Client: Which surface of the target does the nanobody cover?

Consultant: The target is a FUR family transcriptional regulator from Leucobacter. The site spans a helix, nearby loops and strands, and another helix near the C-terminus. All structures and binding effects here are inferred by computation, not observed.

Client: Here is the target: MAEGYGVPARRIREAGLRVTAARVRVWEALHATPHSSVSELALCLGASGPQASLQTLHNAVNDLTRAGLLRRVELPGSAVARYETRVGDAHHHLQCTRCGHVVDVDCAHVTGACLDGDIAGLGVVSSVEVVFRGLCAECAEELA

And the starting nanobody: EVQLVESGGGLVQAGGSLRLSCVASGISLRHRFLAWYRQPPGNERDWVATIKGSTTYYADSVKGRFTVSRDNAKNTLYLQMNSLEPEDTATYYCWDPSNEIWGQGTLVTVSS

Folding the sequences together gives this model.
């Protein structure tokens, strides 16, 4: 009942943004359903209330992302960006090649020399993003 | 390449029923947010129904008359339309917001 109530408003304010209903609704929707595109958000929010304009949703998502409250996730082969409220860690993603489902992959499960940020003097690494492509658990089980 | 192909439209008398299909190729419909829209002649596309996982949502104008469903084995989205009214006359489209792909549409005409 009280989970997240007031938390998005506090986080938005602390990030230097004015608290609006659109920003709170977008954050809450993405918290409940991570890895959603703006088009999916529009369907989700419109289904539970008045249809929100795509421009309003894009603006809210962009503002929240710029403020560090959302992470933009861009996946190979996808025409649209996806968003999540899980920020500030180095997690990665699995994209199911059969159904498109996106699953978080914790950094502890990802190893390899290329992930340590040492690129042999070619520059300074500020972030590393890994996208696994394969089958989600449900699709893998269906084919087994 | 991802494609959505609607079928099942046609001419039906008021009070009748139709079942529309949207067959996907190039991607599995499992887990996806999927929606039906319709475009009445000379008007904009209107949202009709959404399926998200096992949860369904409907526009007020079709609630209780239309049912959206998905058959993962056939990779097909369905729209069951009952108690059709002339105002339901439109081209019906399925929509995949993840890829921002529309189907080609299927025409439903409801005669009075």
């Amino acid at each position: 009942m009280a989970e997240g109530y007031g938390v998005p408003a506090r986080r938005i304010r602390e990030a230097g943004l004015r608290v609006t209903a659109a920003r709170v609704r977008v954050w809450e929707a993405l918290h409940a359903t991570p890895h959603s595109s703006v088009s999916e958000l529009a369907l989700c929010l419109g289904a539970s209330g008045p249809q929100a304009s795509l421009q309003t949703l894009h603006n809210a998502v962009n503002d929240l992302t710029r403020a560090g409250l959302l992470r933009r996730v861009e996946l190979p082969g996808s025409a649209v960006a996806r968003y999540e409220t899980r920020v500030g860690d180095a997690h990665h993603h699995l994209q199911c090649t059969r159904c498109g489902h996106v699953v978080d992959v914790d950094c502890a499960h990802v190893t390899g020399a290329c992930l340590d940020g040492d690129i042999a003097g070619l520059g300074v690494v500020s972030s590393v993003e890994v996208v696994f492509r394969g089958l989600c658990a449900e699709c893998a089980e269906e084919l087994a | 390449e991802v494609q959505l192909v609607e079928s099942g439209g046609g001419l039906v008398q008021a009070g009748g029923s139709l079942r529309l299909s949207c067959v996907a190729s190039g991607i599995s419909l499992r887990h996806r947010f999927l929606a039906w829209y319709r475009q009445p002649p000379g008007n904009e596309r209107d949202w009709v129904a959404t399926i998200k996982g096992s949860t369904t949502y409907y526009a007020d104008s079709v609630k209780g008359r239309f049912t959206v469903s998905r058959d993962n084995a056939k990779n097909t989205l369905y729209l069951q339309m009952n108690s059709l009214e002339p105002e339901d006359t439109a081209t019906y489209y399925c929509w995949d917001p993840s890829n921002e792909i529309w189907g080609q549409g299927t025409l439903v005409t409801v005669s009075s």

Consultant: Numbering runs sequentially along each chain, not by an antibody scheme. Every substitution is in the binder, and each mutant is compared with the baseline, the best design so far. The starting design has no reliable docked position.

Client: Tell me if Ser98 to Met, in CDR3, compromises binding.

Consultant: Yes, predicted binding is compromised. Neither the small hydroxyl nor the longer, greasy side chain yields a dependable complex, so contacts cannot explain the drop.

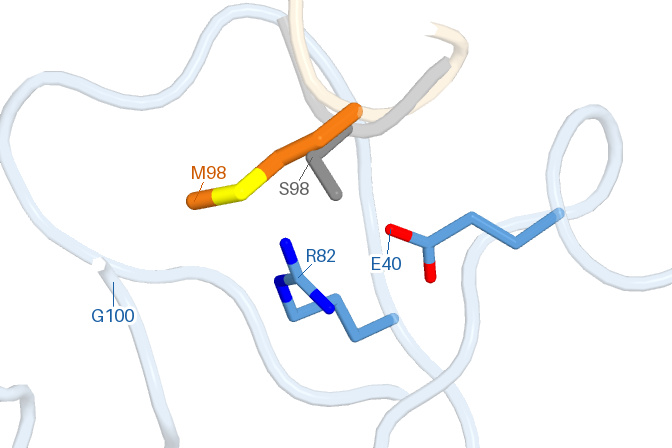
Binder Ser98 to Met beside target Glu40, Arg82 and Gly100, with the old side chain gray, the new one orange and target residues blue. Only one of the repeated predictions is pictured each time, with dashes for its possible hydrogen bonds; a bond that most other predictions lack is treated as absent in the text.

Client: Will Ser28 to Tyr, in CDR1, let the binder engage the target more strongly?

Consultant: Yes, more strongly, as modelled. A credible complex appears, with Tyr28 hydrogen bonding to target Arg98 and resting against that residue and Cys99. The ring probably offers this loop more surface than serine can. This becomes the baseline.

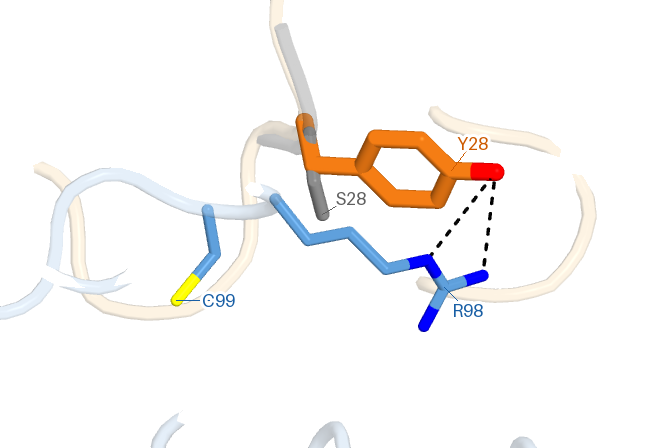
Binder Ser28 to Tyr, with target Arg98 and Cys99.

Client: True or false: Phe33 to Lys, in CDR1, would cost the binder some binding.

Consultant: False; predicted binding is retained. Phe33 lies against target Thr33, Glu40 and Cys44, which lysine only grazes, and binder Trp95 loses its packing on target Leu43. Gains elsewhere may compensate: binder Ile27 meets target Cys99, binder Tyr28 pairs backbones with target Arg98, and binder Arg30 forms a salt bridge with target Glu138. The baseline keeps Phe33.

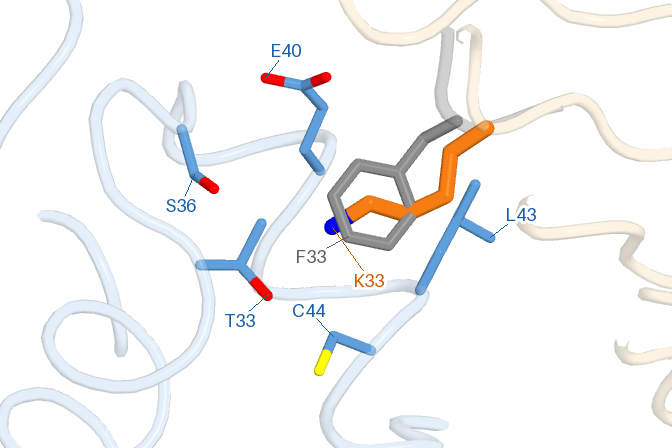
Binder Phe33 to Lys, with target Thr33, Glu40 and Cys44.

Client: What is your best estimate: does Tyr28 to Thr strengthen, weaken or preserve binding?

Consultant: Weakens, by this estimate. The complex becomes uncertain again, perhaps because threonine, like serine, is too small to replace the ring against target Arg98 and Cys99. Tyr28 stays.

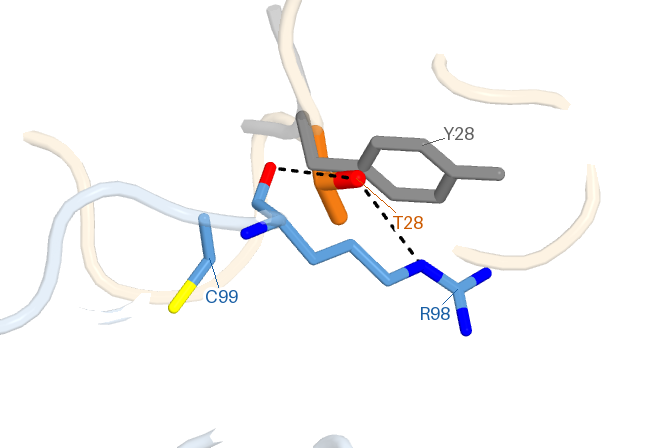
Binder Tyr28 to Thr, with target Arg98 and Cys99.

Client: What happens to binding in the Phe33 to Tyr mutant?

Consultant: It is predicted to rise sharply. The ring still covers target Glu40 and Cys44, though no longer Thr33. Against target Cys99, binder Ile27 gains packing and His31 loses it. Binder Tyr28 pairs backbones with target Arg98, while binder Arg30 comes near that like charge. Lysine brings some of the same gains, so keeping a ring as well may matter, but the contacts leave the size of the improvement unexplained. Tyr33 joins the baseline.

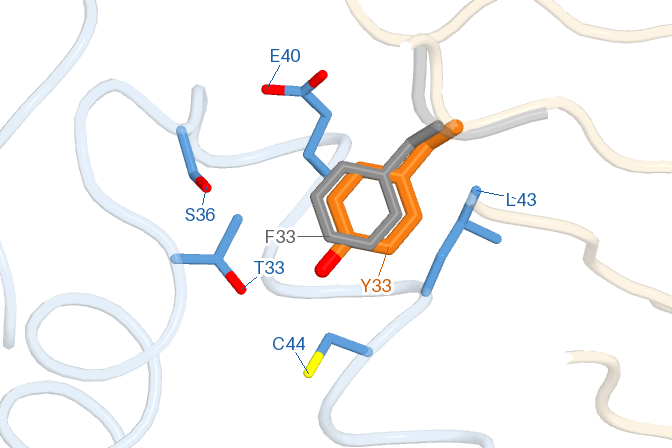
Binder Phe33 to Tyr, with target Thr33, Glu40 and Cys44.

Client: Classify binding after Ile27 to Asp, in CDR1, as increased, decreased or unchanged.

Consultant: Greatly decreased, in the prediction. Isoleucine packs against target Cys99, whereas aspartate merely brushes target Arg98. Binder Pro97 also loses its backbone hydrogen bond to target Ser37. A carboxylate seems a poor replacement for this nonpolar contact, even with an arginine nearby.

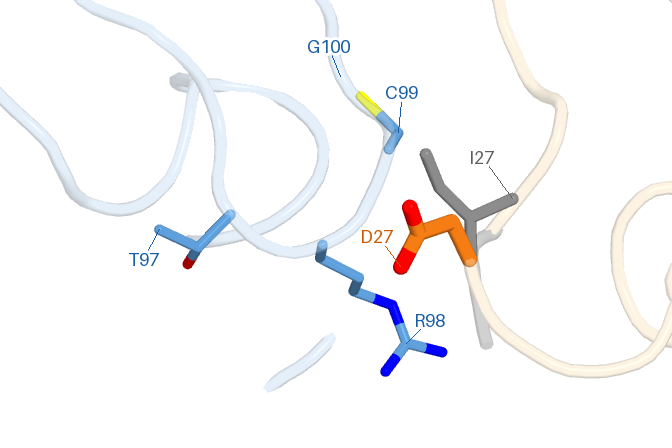
Binder Ile27 to Asp, with target Arg98 and Cys99.

Client: Tell me if Ala35 to Leu, at the end of CDR1, compromises binding.

Consultant: Yes, severely, by the computation. Alanine's methyl group sits against target Leu43, and with leucine no reliable complex forms. There is probably too little room for the larger side chain.

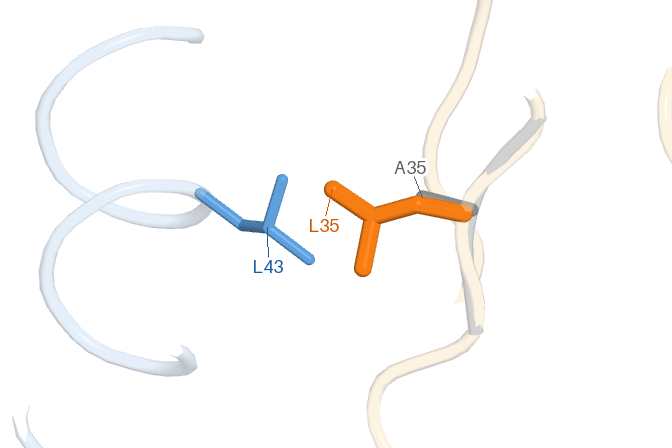
Binder Ala35 to Leu, laid onto the earlier design's pose, with target Leu43.

Client: Will Ile27 to Val, together with Pro97 to Met in CDR3, let the binder engage more strongly?

Consultant: No, far less strongly, as modelled, and its placement becomes uncertain. In the baseline, Ile27 touches target Cys99, while Pro97 nestles against target Ser39, Glu40 and Leu43 and hydrogen bonds through its backbone to Ser37. Valine shortens one contact and methionine may loosen the other, but their effects cannot be separated.

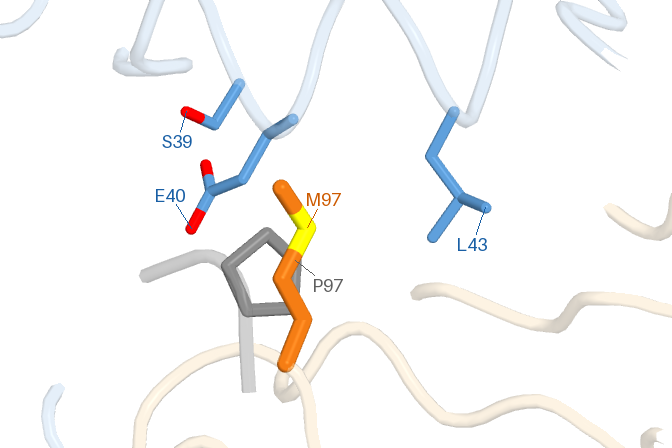
Binder Pro97 to Met, with target Ser39, Glu40 and Leu43.

Client: True or false: Pro97 to Ser alone would cost some binding.

Consultant: True, much of the predicted binding is lost, along with any dependable docking. Proline's ring probably both fits against the target helix and holds the backbone ready for target Ser37. Neither serine nor methionine offers that rigidity.

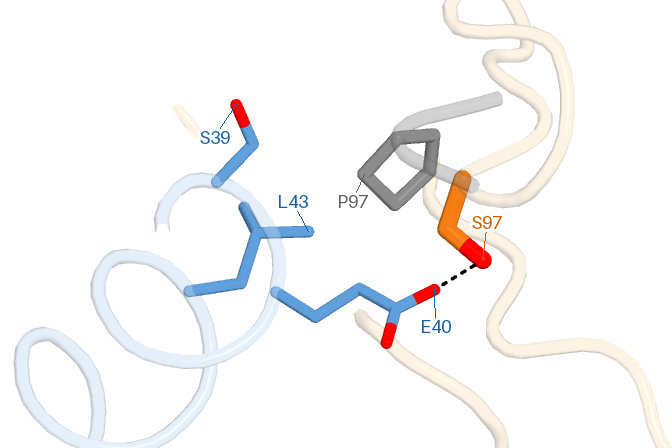
Binder Pro97 to Ser, with target Ser39, Glu40 and Leu43.

Client: Would you estimate that Tyr28 to Ser, with Lys52 to Arg in CDR2, strengthens, weakens or preserves binding?

Consultant: Weakens, by this estimate. Yet serine keeps the backbone bond to target Arg98 and still touches it and Cys99. Arginine keeps lysine's hydrogen bond to target Thr33 and adds packing there. Losing the ring's surface would fit the earlier results, but neither substitution is isolated here.

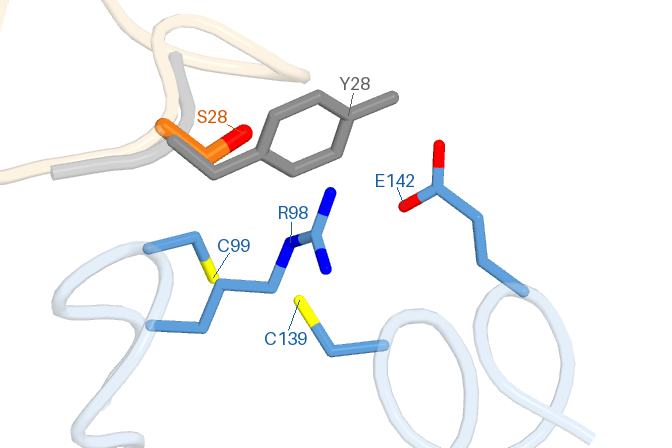
Binder Tyr28 to Ser, with target Arg98, Cys99 and Glu142.

Client: What happens with Arg32 to Thr in CDR1 plus Trp95 to Phe in CDR3?

Consultant: Binding likely goes up. Arg32 hydrogen bonds to the backbone of target Cys99 but sits near the positive charge of target Arg82; threonine makes no lasting contact. Trp95 only skims target Ser39 and Leu43, whereas the smaller phenylalanine settles against Ser39. Less repulsion, a better fit or both could be responsible. Both substitutions enter the baseline.

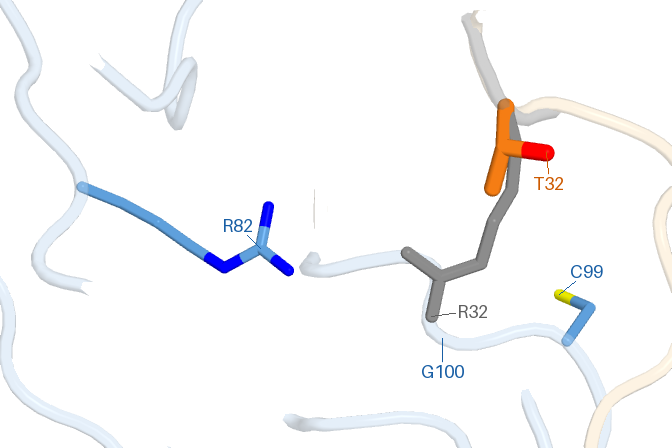
Binder Arg32 to Thr, with target Arg82, Cys99 and Gly100.

Client: How would you classify binding after Tyr33 to Asn?

Consultant: Decreased, in the prediction. Tyrosine covers target Glu40 and Cys44, while asparagine hardly reaches Glu40. The short, polar side chain apparently leaves this helix face uncovered.

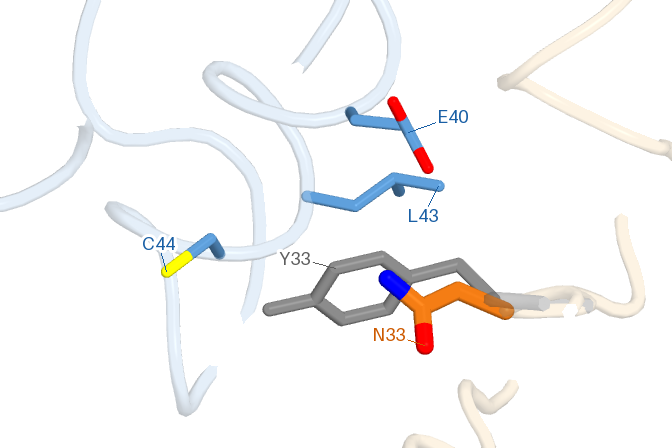
Binder Tyr33 to Asn, with target Glu40, Leu43 and Cys44.

Client: Tell me if Arg30 to Tyr, in CDR1, with Lys52 to Asn compromises binding.

Consultant: Yes, predicted binding suffers. Although near target Arg98, Arg30 packs against target Glu138 and forms salt bridges with it and Glu142. Tyrosine makes only glancing contacts, and asparagine loses lysine's hydrogen bond to target Thr33. Either loss could matter.

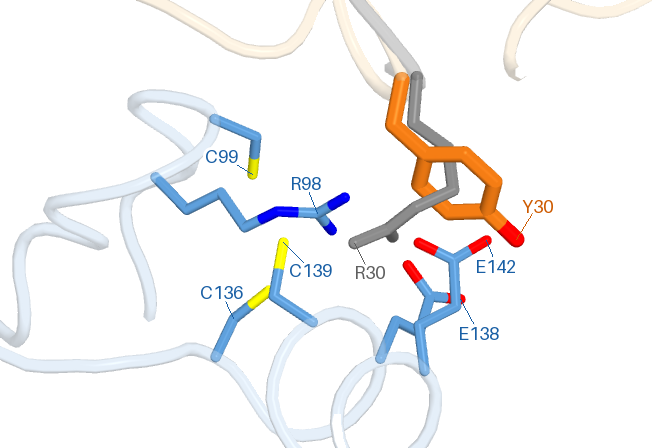
Binder Arg30 to Tyr, with target Arg98, Glu138 and Glu142.

Client: Will Arg30 to Leu with Tyr33 to Phe let the binder engage more strongly?

Consultant: No, about as strongly, as modelled. Leucine gives up the salt bridges but avoids the like charge and still packs against target Glu138. Phenylalanine touches target Glu40 and Leu43 rather than Cys44, and binder Tyr28 gains packing and a hydrogen bond with target Glu142. So neither the salt bridges nor the Tyr33 hydroxyl looks indispensable in this combination. The baseline stands.

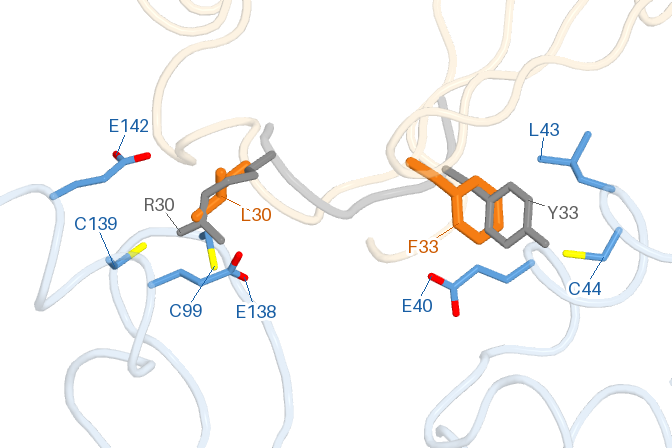
Binder Arg30 to Leu and Tyr33 to Phe, with target Glu40, Leu43, Glu138 and Glu142.

Client: True or false: Tyr33 to Ile with Ser98 to Tyr would cost some binding.

Consultant: True, predicted binding falls. Isoleucine keeps contact with target Glu40 and Cys44 and adds Leu43. Binder Tyr98 trades serine's hydrogen bond to target Glu40 for packing against Glu40, Arg82 and Gly100, plus hydrogen bonds with Arg82, Gly100 and Val102. These richer contacts do not explain the decline, and neither substitution can be singled out.

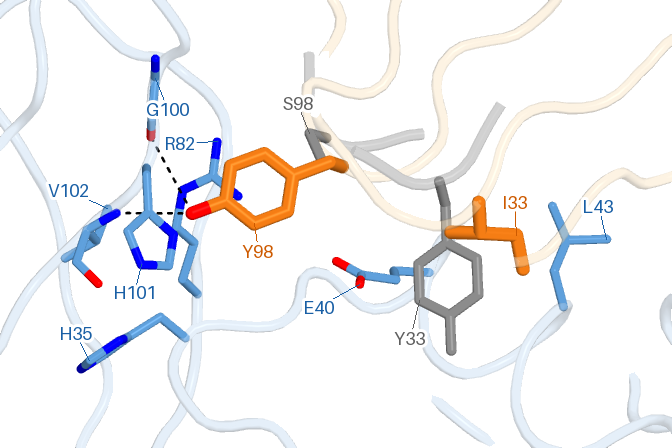
Binder Ser98 to Tyr and Tyr33 to Ile, with target Glu40, Leu43, Arg82, Gly100 and Val102.

Client: Which design is best overall?

Consultant: The one carrying Ser28 to Tyr, Arg32 to Thr, Phe33 to Tyr and Trp95 to Phe. It has a confidently modelled interface and is predicted to bind far better than the start: EVQLVESGGGLVQAGGSLRLSCVASGIYLRHTYLAWYRQPPGNERDWVATIKGSTTYYADSVKGRFTVSRDNAKNTLYLQMNSLEPEDTATYYCFDPSNEIWGQGTLVTVSS

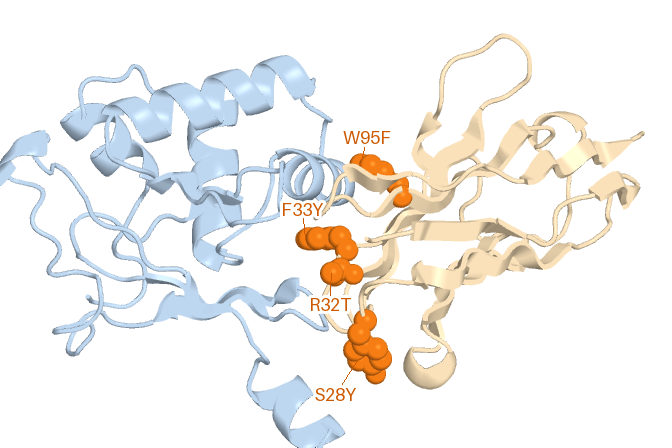
The final complex, target pale blue and binder pale orange, with side chains that differ from the start as orange spheres.

Client: What does this target want from a binder?

Consultant: Against the target's Arg98–Cys99 loop, the predictions favor nonpolar Ile27 and aromatic Tyr28. Along its Ser39–Cys44 helix, they favor Tyr33, small Ala35, rigid Pro97 and hydrogen-bonding Ser98, with Phe95 and Thr32 supported only as a pair. Binder Arg30 suits target Glu138 and Glu142, though leucine is tolerated in one combination, and binder Lys52 supplies a hydrogen bond to target Thr33. In the binder, they argue against aspartate at 27, small residues at 28, asparagine at 33, bulk at 35 and probably 98, and replacing Pro97.